# Nanobody mutations against a glutaredoxin family protein

The target is a glutaredoxin family protein from sulfur-oxidizing symbionts.

Target sequence: MVRLEFYYREGCHLCESMWHELGDYRSRNNLEFSCIDISRDESLETRYGDMVPVLAHGERVIGNYFLDPELLDAFLVNPD

Starting nanobody, numbered sequentially rather than by an antibody scheme: EVQLVESGGGLVQAGGSLRLSCVASGINISGKQMAWYRQPPGNERDWVATIAGGRTVYADSVKGRFTVSRDNAKNTLYLQMNSLEPEDTATYYCWDNGRRIWGQGTLVTVSS

Here is the predicted structure of the unmutated complex.
Amino acid sequence: MVRLEFYYREGCHLCESMWHELGDYRSRNNLEFSCIDISRDESLETRYGDMVPVLAHGERVIGNYFLDPELLDAFLVNPD
Amino acid sequence: EVQLVESGGGLVQAGGSLRLSCVASGINISGKQMAWYRQPPGNERDWVATIAGGRTVYADSVKGRFTVSRDNAKNTLYLQMNSLEPEDTATYYCWDNGRRIWGQGTLVTVSS
């Protein structure tokens, strides 16, 4: 089971776009996503506010702004 | 103070072209998520295009006709609009996603 964090903000078009594009990944039994609204946490706003949407695993950012399926697939081969 | 100021709107005949500018002050827009939206008369504000990093994405209704670009030296976002149609008539707004601020808008009117 690989756990991924999806950091987003309401009203962010790229955030909605990336979440939709993650559809195939979201249906996989080996992946679990946590959706985190950064507007509810000042430290997350400071860290990710200029970067959303952010796809991460712990403190490791896999990608931001746009989904890169090749980068995500490469990460999933060896997540740690 | 962070401000976005749009300009370049006007009256143009169908099939014509316009280039809109959005000059930013108080922030550096290089690499950041910026967008163009438009509000047709009497309607909701609609997404037009987004630029973030080195990539751009467009609403289906404007693909192939509109191009977003950014001049980092002038801290300015552009929207080149070609093959304009009456349905493109709207007030066009610049949006900075990181600070969640709008410009004041510039009116584009496309006559048939």

Every structure and outcome here is a computed prediction, not a laboratory measurement.

## The binder's CDR2 and CDR3 contacts

Round 1. Consider mutating the binder's Thr50 to Leu and Arg99 to Ala, which is predicted to worsen binding relative to the starting design, the first baseline. Thr50 in CDR2 rests against the target's Leu14, and Arg99 in CDR3 forms a salt bridge with the target's Asp50. Alanine cannot keep that bridge, but the variant has no reliable placement and either mutation could be responsible.

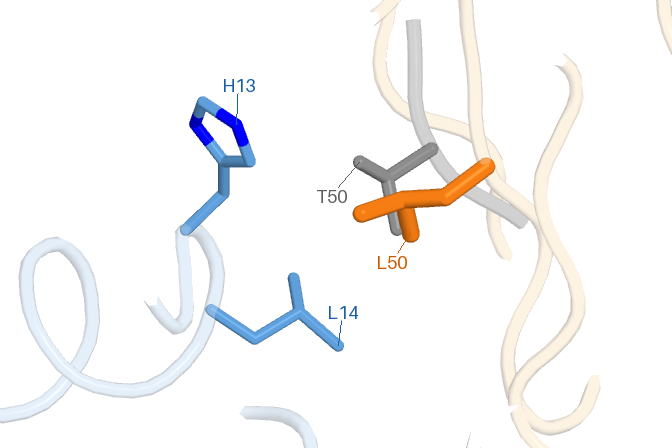
Thr50 to Leu beside the target's His13 and Leu14, with the old side chain gray, the new one orange and target residues blue. The close-ups each come from a single predicted structure, whose polar contacts are dashed; some don't hold up in repeat predictions, and the text doesn't count them.

Round 2. Following Asn97 to Gln and Arg100 to Tyr in CDR3, the modelled complex shows impaired binding. In the baseline, Asn97 makes a backbone hydrogen bond with the target's Arg9, while Arg100 lies against that same arginine despite their like charges. Removing the repulsion might seem helpful, yet this pair leaves the binding mode uncertain.

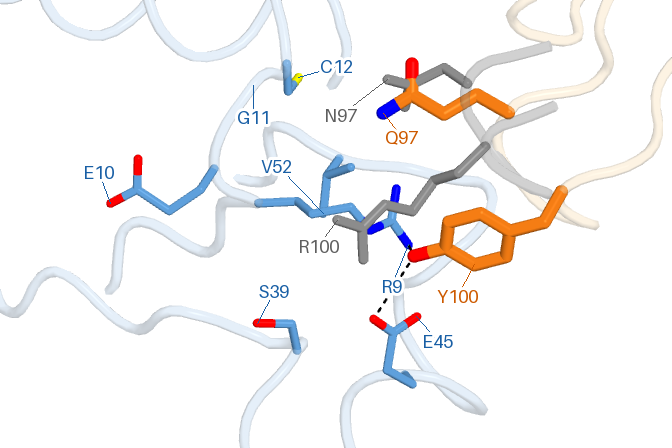
Asn97 to Gln and Arg100 to Tyr near the target's Arg9, Glu10 and Gly11.

Round 3. The predicted verdict on Ala52 to Ile with Arg99 to Asn is greatly reduced binding. The binder's Ala52, in CDR2, nestles against the target's Tyr65 and Phe66, where a branched side chain may not fit. The Arg99 salt bridge is also forfeited, and no dependable pose emerges to separate the two effects.

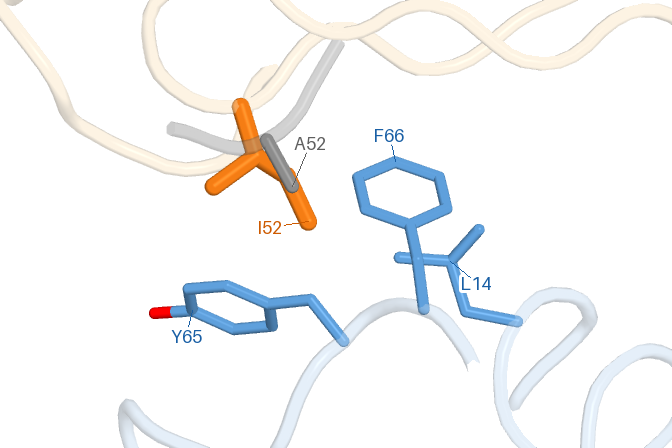
Ala52 to Ile beside the target's Leu14, Tyr65 and Phe66.

## Around the target's Tyr65 and Phe66

Round 4. One would expect the Arg55 to Leu variant to bind more weakly than the baseline. Arg55 in CDR2 lies against the target's Phe66, and with leucine the docking becomes uncertain. Arginine's long, flat-ended cation may suit an aromatic ring better than a shorter hydrocarbon does.

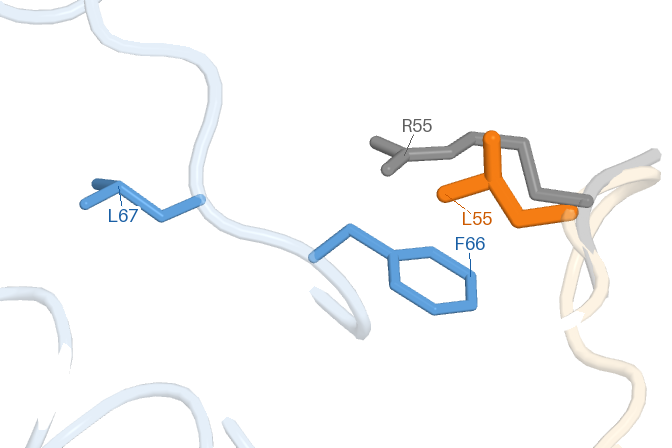
Arg55 to Leu, laid onto the earlier design's pose, near the target's Phe66 and Leu67.

Round 5. Consider Gln33 to Met with Arg55 to Ile, a pair predicted to worsen binding. Gln33 in CDR1 touches the target's Leu14 and Tyr65 and hydrogen-bonds to the backbone of its Val52. Methionine lacks the amide for that bond, and the binder again loses Arg55. The variant finds no clear orientation.

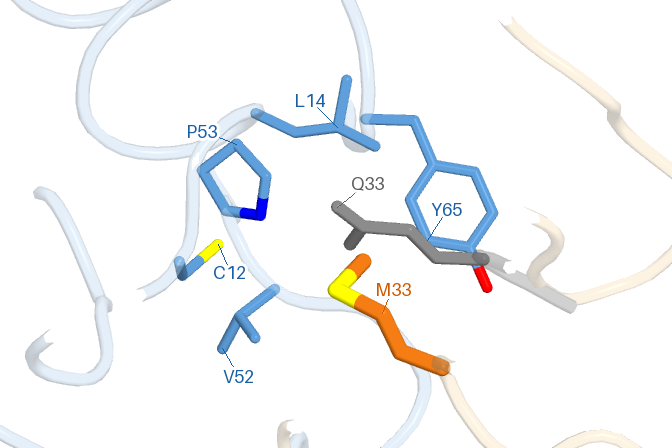
Gln33 to Met among the target's Leu14, Val52 and Tyr65.

Round 6. Following Gly53 to Ala in CDR2, the complex shows essentially unchanged predicted binding. Glycine only grazes the target's Tyr65, and the added methyl makes fuller contact. That brings no evident gain, so the baseline keeps glycine.

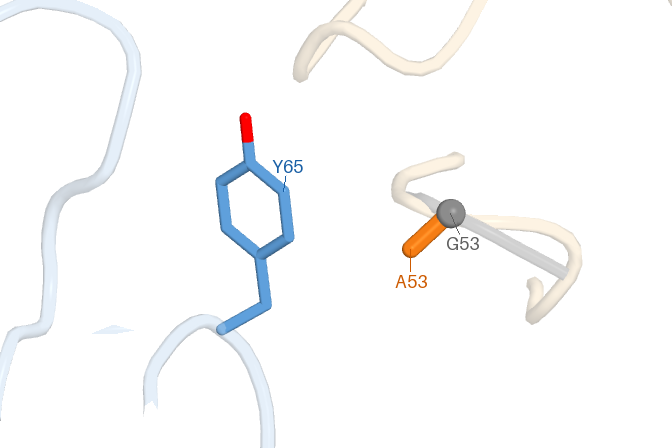
Gly53 to Ala beside the target's Tyr65.

Round 7. The computed verdict on Gln33 to Phe with Ala52 to Met is sharply reduced binding. Phenylalanine cannot replace the hydrogen bond to the target's Val52, and methionine adds bulk facing its Tyr65 and Phe66. Either could explain why the complex is no longer well defined.

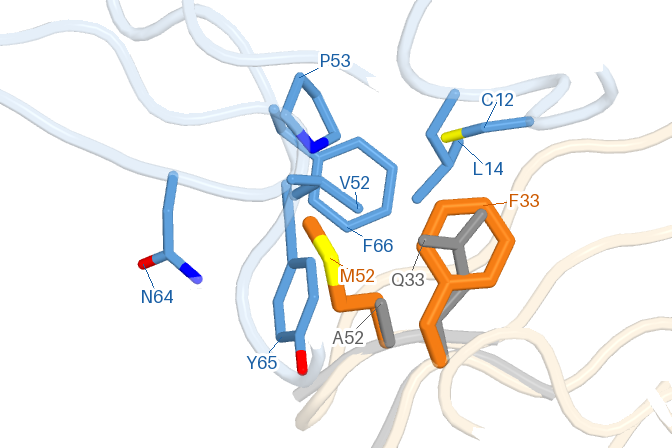
Gln33 to Phe and Ala52 to Met, laid onto the earlier design's pose, near the target's Leu14, Val52, Tyr65 and Phe66.

Round 8. One would expect the Gln33 to Leu variant to bind far more weakly than the baseline. This single mutation is enough to unsettle the pose. Leucine is a plausible neighbour for the target's Leu14 and Tyr65, which suggests that what it lacks is a polar group to reach the target's backbone.

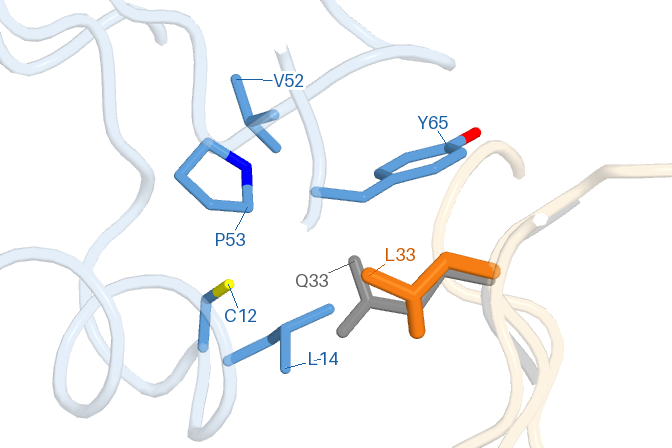
Gln33 to Leu among the target's Leu14, Val52 and Tyr65.

Round 9. Consider Ala52 to Gln with Gly53 to His, which is predicted to worsen binding severely. Two small binder residues next to the target's Tyr65 become much larger, and no trustworthy placement results. Crowding is a likely cause, though it cannot be assigned to one position.

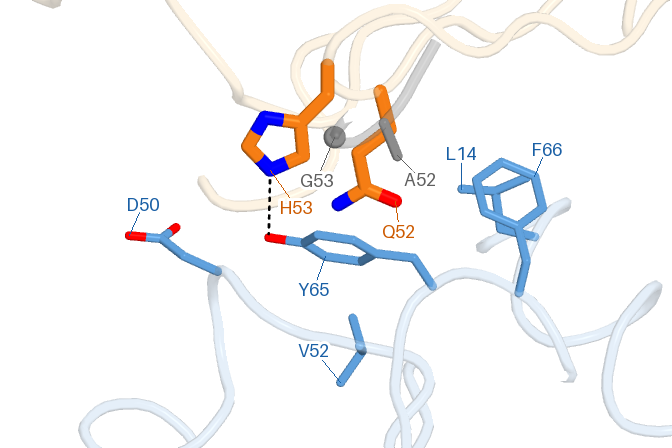
Ala52 to Gln and Gly53 to His near the target's Tyr65 and Phe66.

## The target's helix and neighbouring loops

Round 10. Following Thr50 to Ile and Asn97 to Asp, the modelled complex shows improved binding. Ile50 keeps the contact with the target's Leu14 and also reaches His13 in the same helix. Asp97 retains the backbone hydrogen bond with the target's Arg9 and adds a salt bridge to it. Both mutations roughly preserve shape while complementing the nearby chemistry, and either may drive the gain. Both enter the baseline.

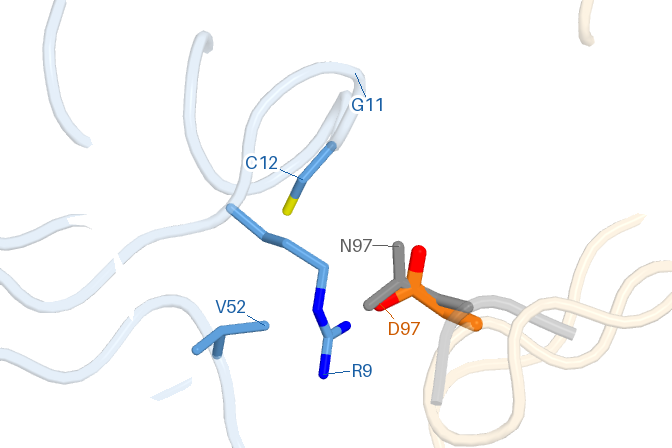
Asn97 to Asp near the target's Arg9, Gly11 and Cys12.

Round 11. The predicted verdict on Ile50 to His with Val57 to Leu is much reduced binding against this new baseline. A polar ring replaces the isoleucine on the target's His13 and Leu14, while a longer side chain replaces the CDR2 valine on its Phe66. Either may fit poorly, and the arrangement of the complex becomes doubtful.

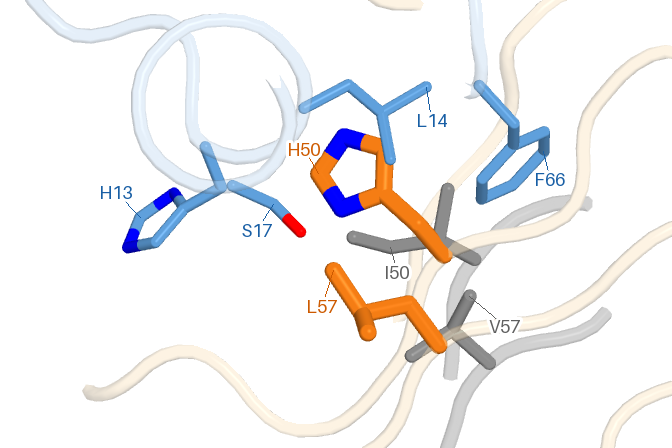
Ile50 to His and Val57 to Leu near the target's His13, Leu14 and Phe66.

Round 12. One would expect the Ala52 to Leu variant to bind far more weakly than the baseline. With nothing else altered, the binder loses its defined seat against the target's Tyr65 and Phe66. Every larger residue tried here accompanies a steep decline, suggesting room for little more than a methyl group.

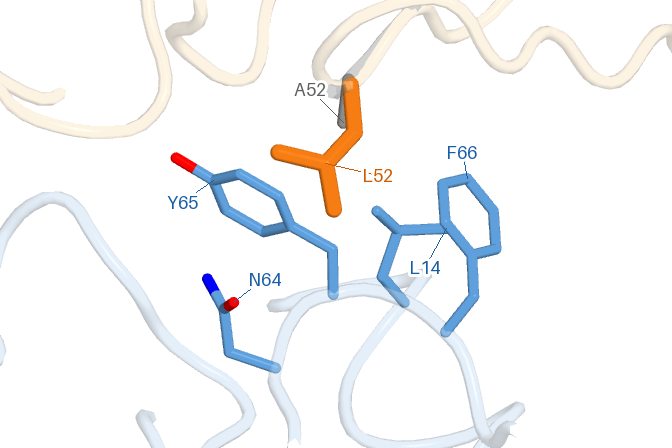
Ala52 to Leu, laid onto the earlier design's pose, beside the target's Tyr65 and Phe66.

Round 13. Consider Val57 to Ala, which is predicted to worsen binding. Valine sits against the target's Phe66, whereas alanine scarcely reaches it. The lost hydrophobic contact probably accounts for the decline.

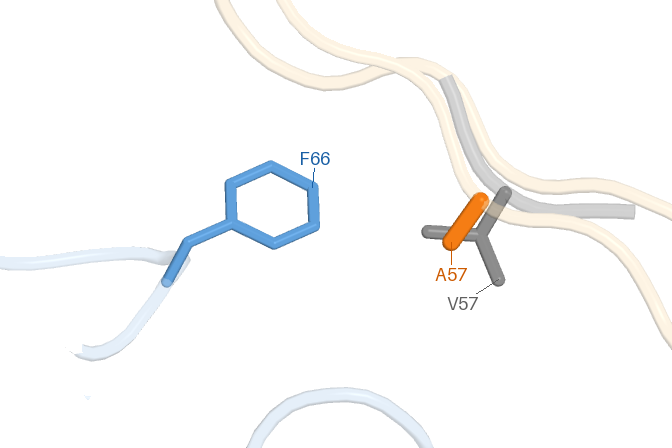
Val57 to Ala beside the target's Phe66.

## The binder's CDR1 and CDR3

Round 14. Following Gly31 to Val in CDR1, the modelled complex shows impaired binding. Glycine brushes the target's Tyr65, and valine makes no lasting contact. So small a difference explains little, though the loop may depend on glycine's backbone freedom.

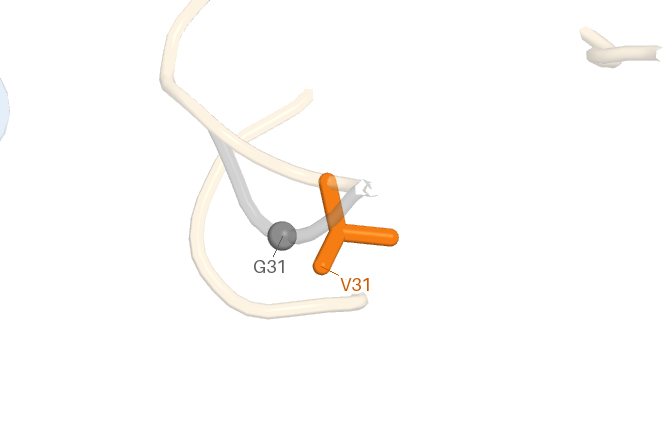
Gly31 to Val, with no target residue close enough to be drawn.

Round 15. The computed verdict on Asp97 to Tyr with Arg99 to Lys is reduced binding. Tyr97 keeps the backbone hydrogen bond and meets the target's Cys12, but gives up the salt bridge to its Arg9. Lys99, although still positive, hardly reaches the target's Asp50. A new bridge from the binder's Arg100 to the target's Glu45 apparently does not compensate.

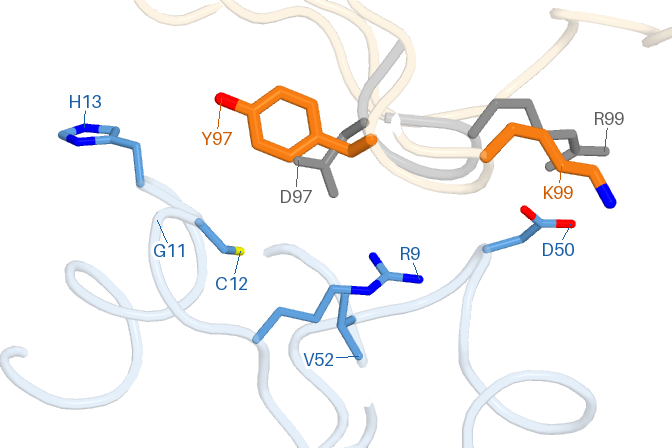
Asp97 to Tyr and Arg99 to Lys near the target's Arg9, Cys12 and Asp50.

Round 16. One would expect the variant with Gly31 to Arg and Gly98 to Ser to bind more weakly than the baseline. Arg31 only skims the target's Tyr65. Ser98 touches and hydrogen-bonds to the target's Asp50, but the binder's Gln33 loses contact with Tyr65. Replacing either glycine may shift the loops at a cost exceeding the new bond's value.

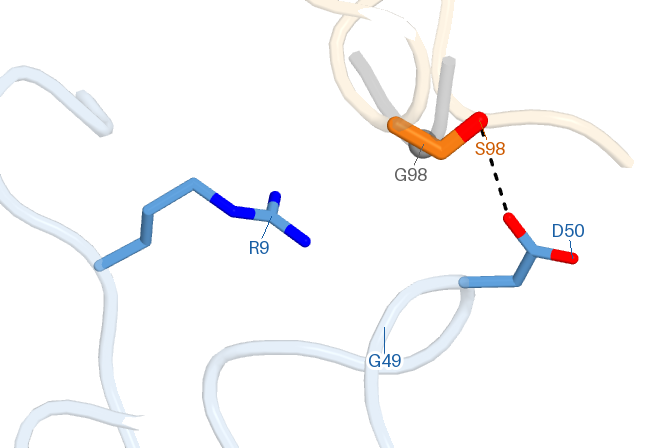
Gly98 to Ser near the target's Arg9, Gly49 and Asp50.

Round 17. Consider Met34 to Leu in CDR1, which is predicted to improve binding. Neither residue makes steady contact with the target, and the binder's Lys32 even loses its salt bridge to the target's Asp50. The contacts do not explain the gain, which may arise within the nanobody. Leu34 joins the baseline.

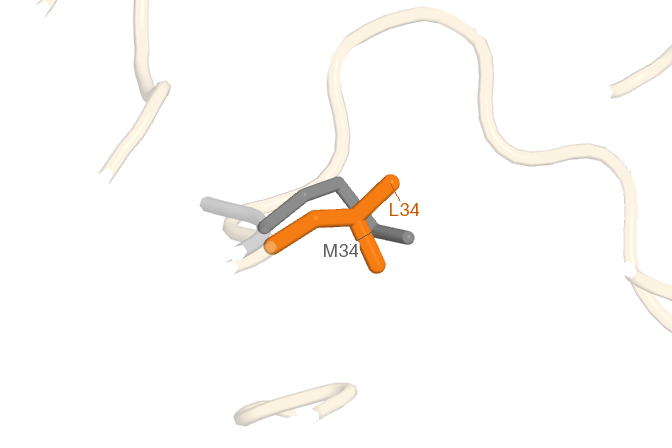
Met34 to Leu, with no target residue close enough to be drawn.

Round 18. Following Asn28 to Asp and Gln33 to Tyr, the modelled complex shows greatly improved binding. The binder's position 28 stays clear of the target. In the current baseline, Gln33 touches the target's Leu14 and bonds to its Val52 backbone. Tyr33 instead hydrogen-bonds to the backbone of the target's His13 and Leu14, and lies against its Leu14 and Tyr65. The binder's Gly98 also gains a backbone hydrogen bond with the target's Arg9.

A ring bearing a hydroxyl plausibly supplies both nonpolar contact and the polar anchor that Met, Phe and Leu lack. Tyr33 is not tested alone, however, so Asp28 may contribute. Both are carried forward.

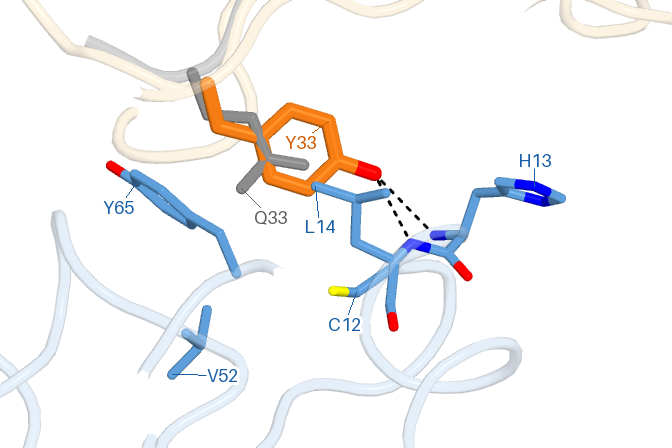
Gln33 to Tyr among the target's His13, Leu14, Val52 and Tyr65.

Round 19. The predicted verdict on Lys32 to Arg is roughly unchanged binding. Lysine leans on the target's Asp50, and arginine turns that contact into a salt bridge. The bridge appears to add little, perhaps because the binder's Arg99 already pairs with this aspartate. Lys32 stays.

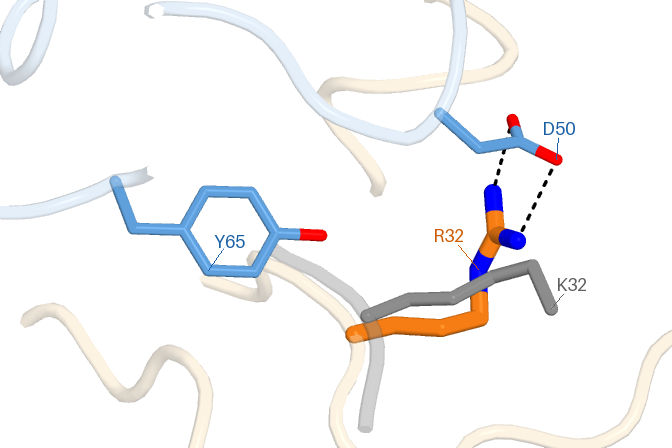
Lys32 to Arg near the target's Asp50 and Tyr65.

## What the target wants from a binder

The best design is the round 18 baseline, combining Asn28 to Asp, Gln33 to Tyr, Met34 to Leu, Thr50 to Ile and Asn97 to Asp. Its interface is confidently modelled, and its predicted binding far exceeds that of the start.

Final nanobody: EVQLVESGGGLVQAGGSLRLSCVASGIDISGKYLAWYRQPPGNERDWVAIIAGGRTVYADSVKGRFTVSRDNAKNTLYLQMNSLEPEDTATYYCWDDGRRIWGQGTLVTVSS

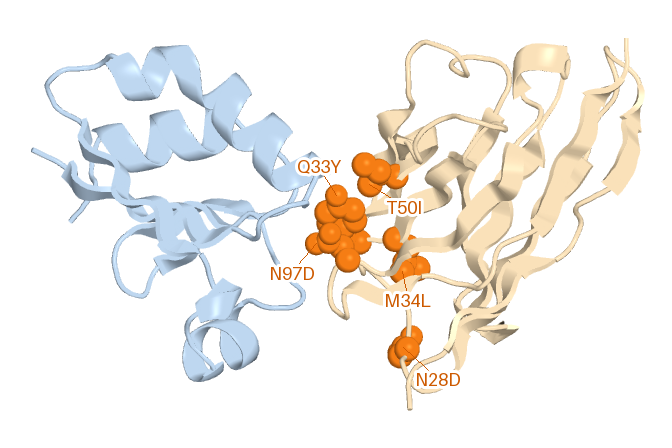
The whole final complex, with the target pale blue, the binder pale orange and side chains that differ from the start as orange spheres.

At the target's His13 and Leu14, the predictions favor the binder's hydrophobic Ile50, alongside framework Trp47, and a residue at 33 that can hydrogen-bond to backbone, with tyrosine in the best design. Against the target's Tyr65 and Phe66, they favor a small Ala52, with Arg55 and Val57 covering the phenylalanine. They also favor complementary charges, with the binder's Asp97 at the target's Arg9 and its Arg99 at the target's Asp50, although neither is tested alone. Away from the contacts, Leu is preferred to Met at binder position 34.

On the binder, the predictions argue against bulk at 52, purely nonpolar residues at 33, aliphatic replacements for Arg55, trimming Val57 and replacing Gly31. An extra contact, as with Ala53 or Arg32, does not by itself raise predicted affinity.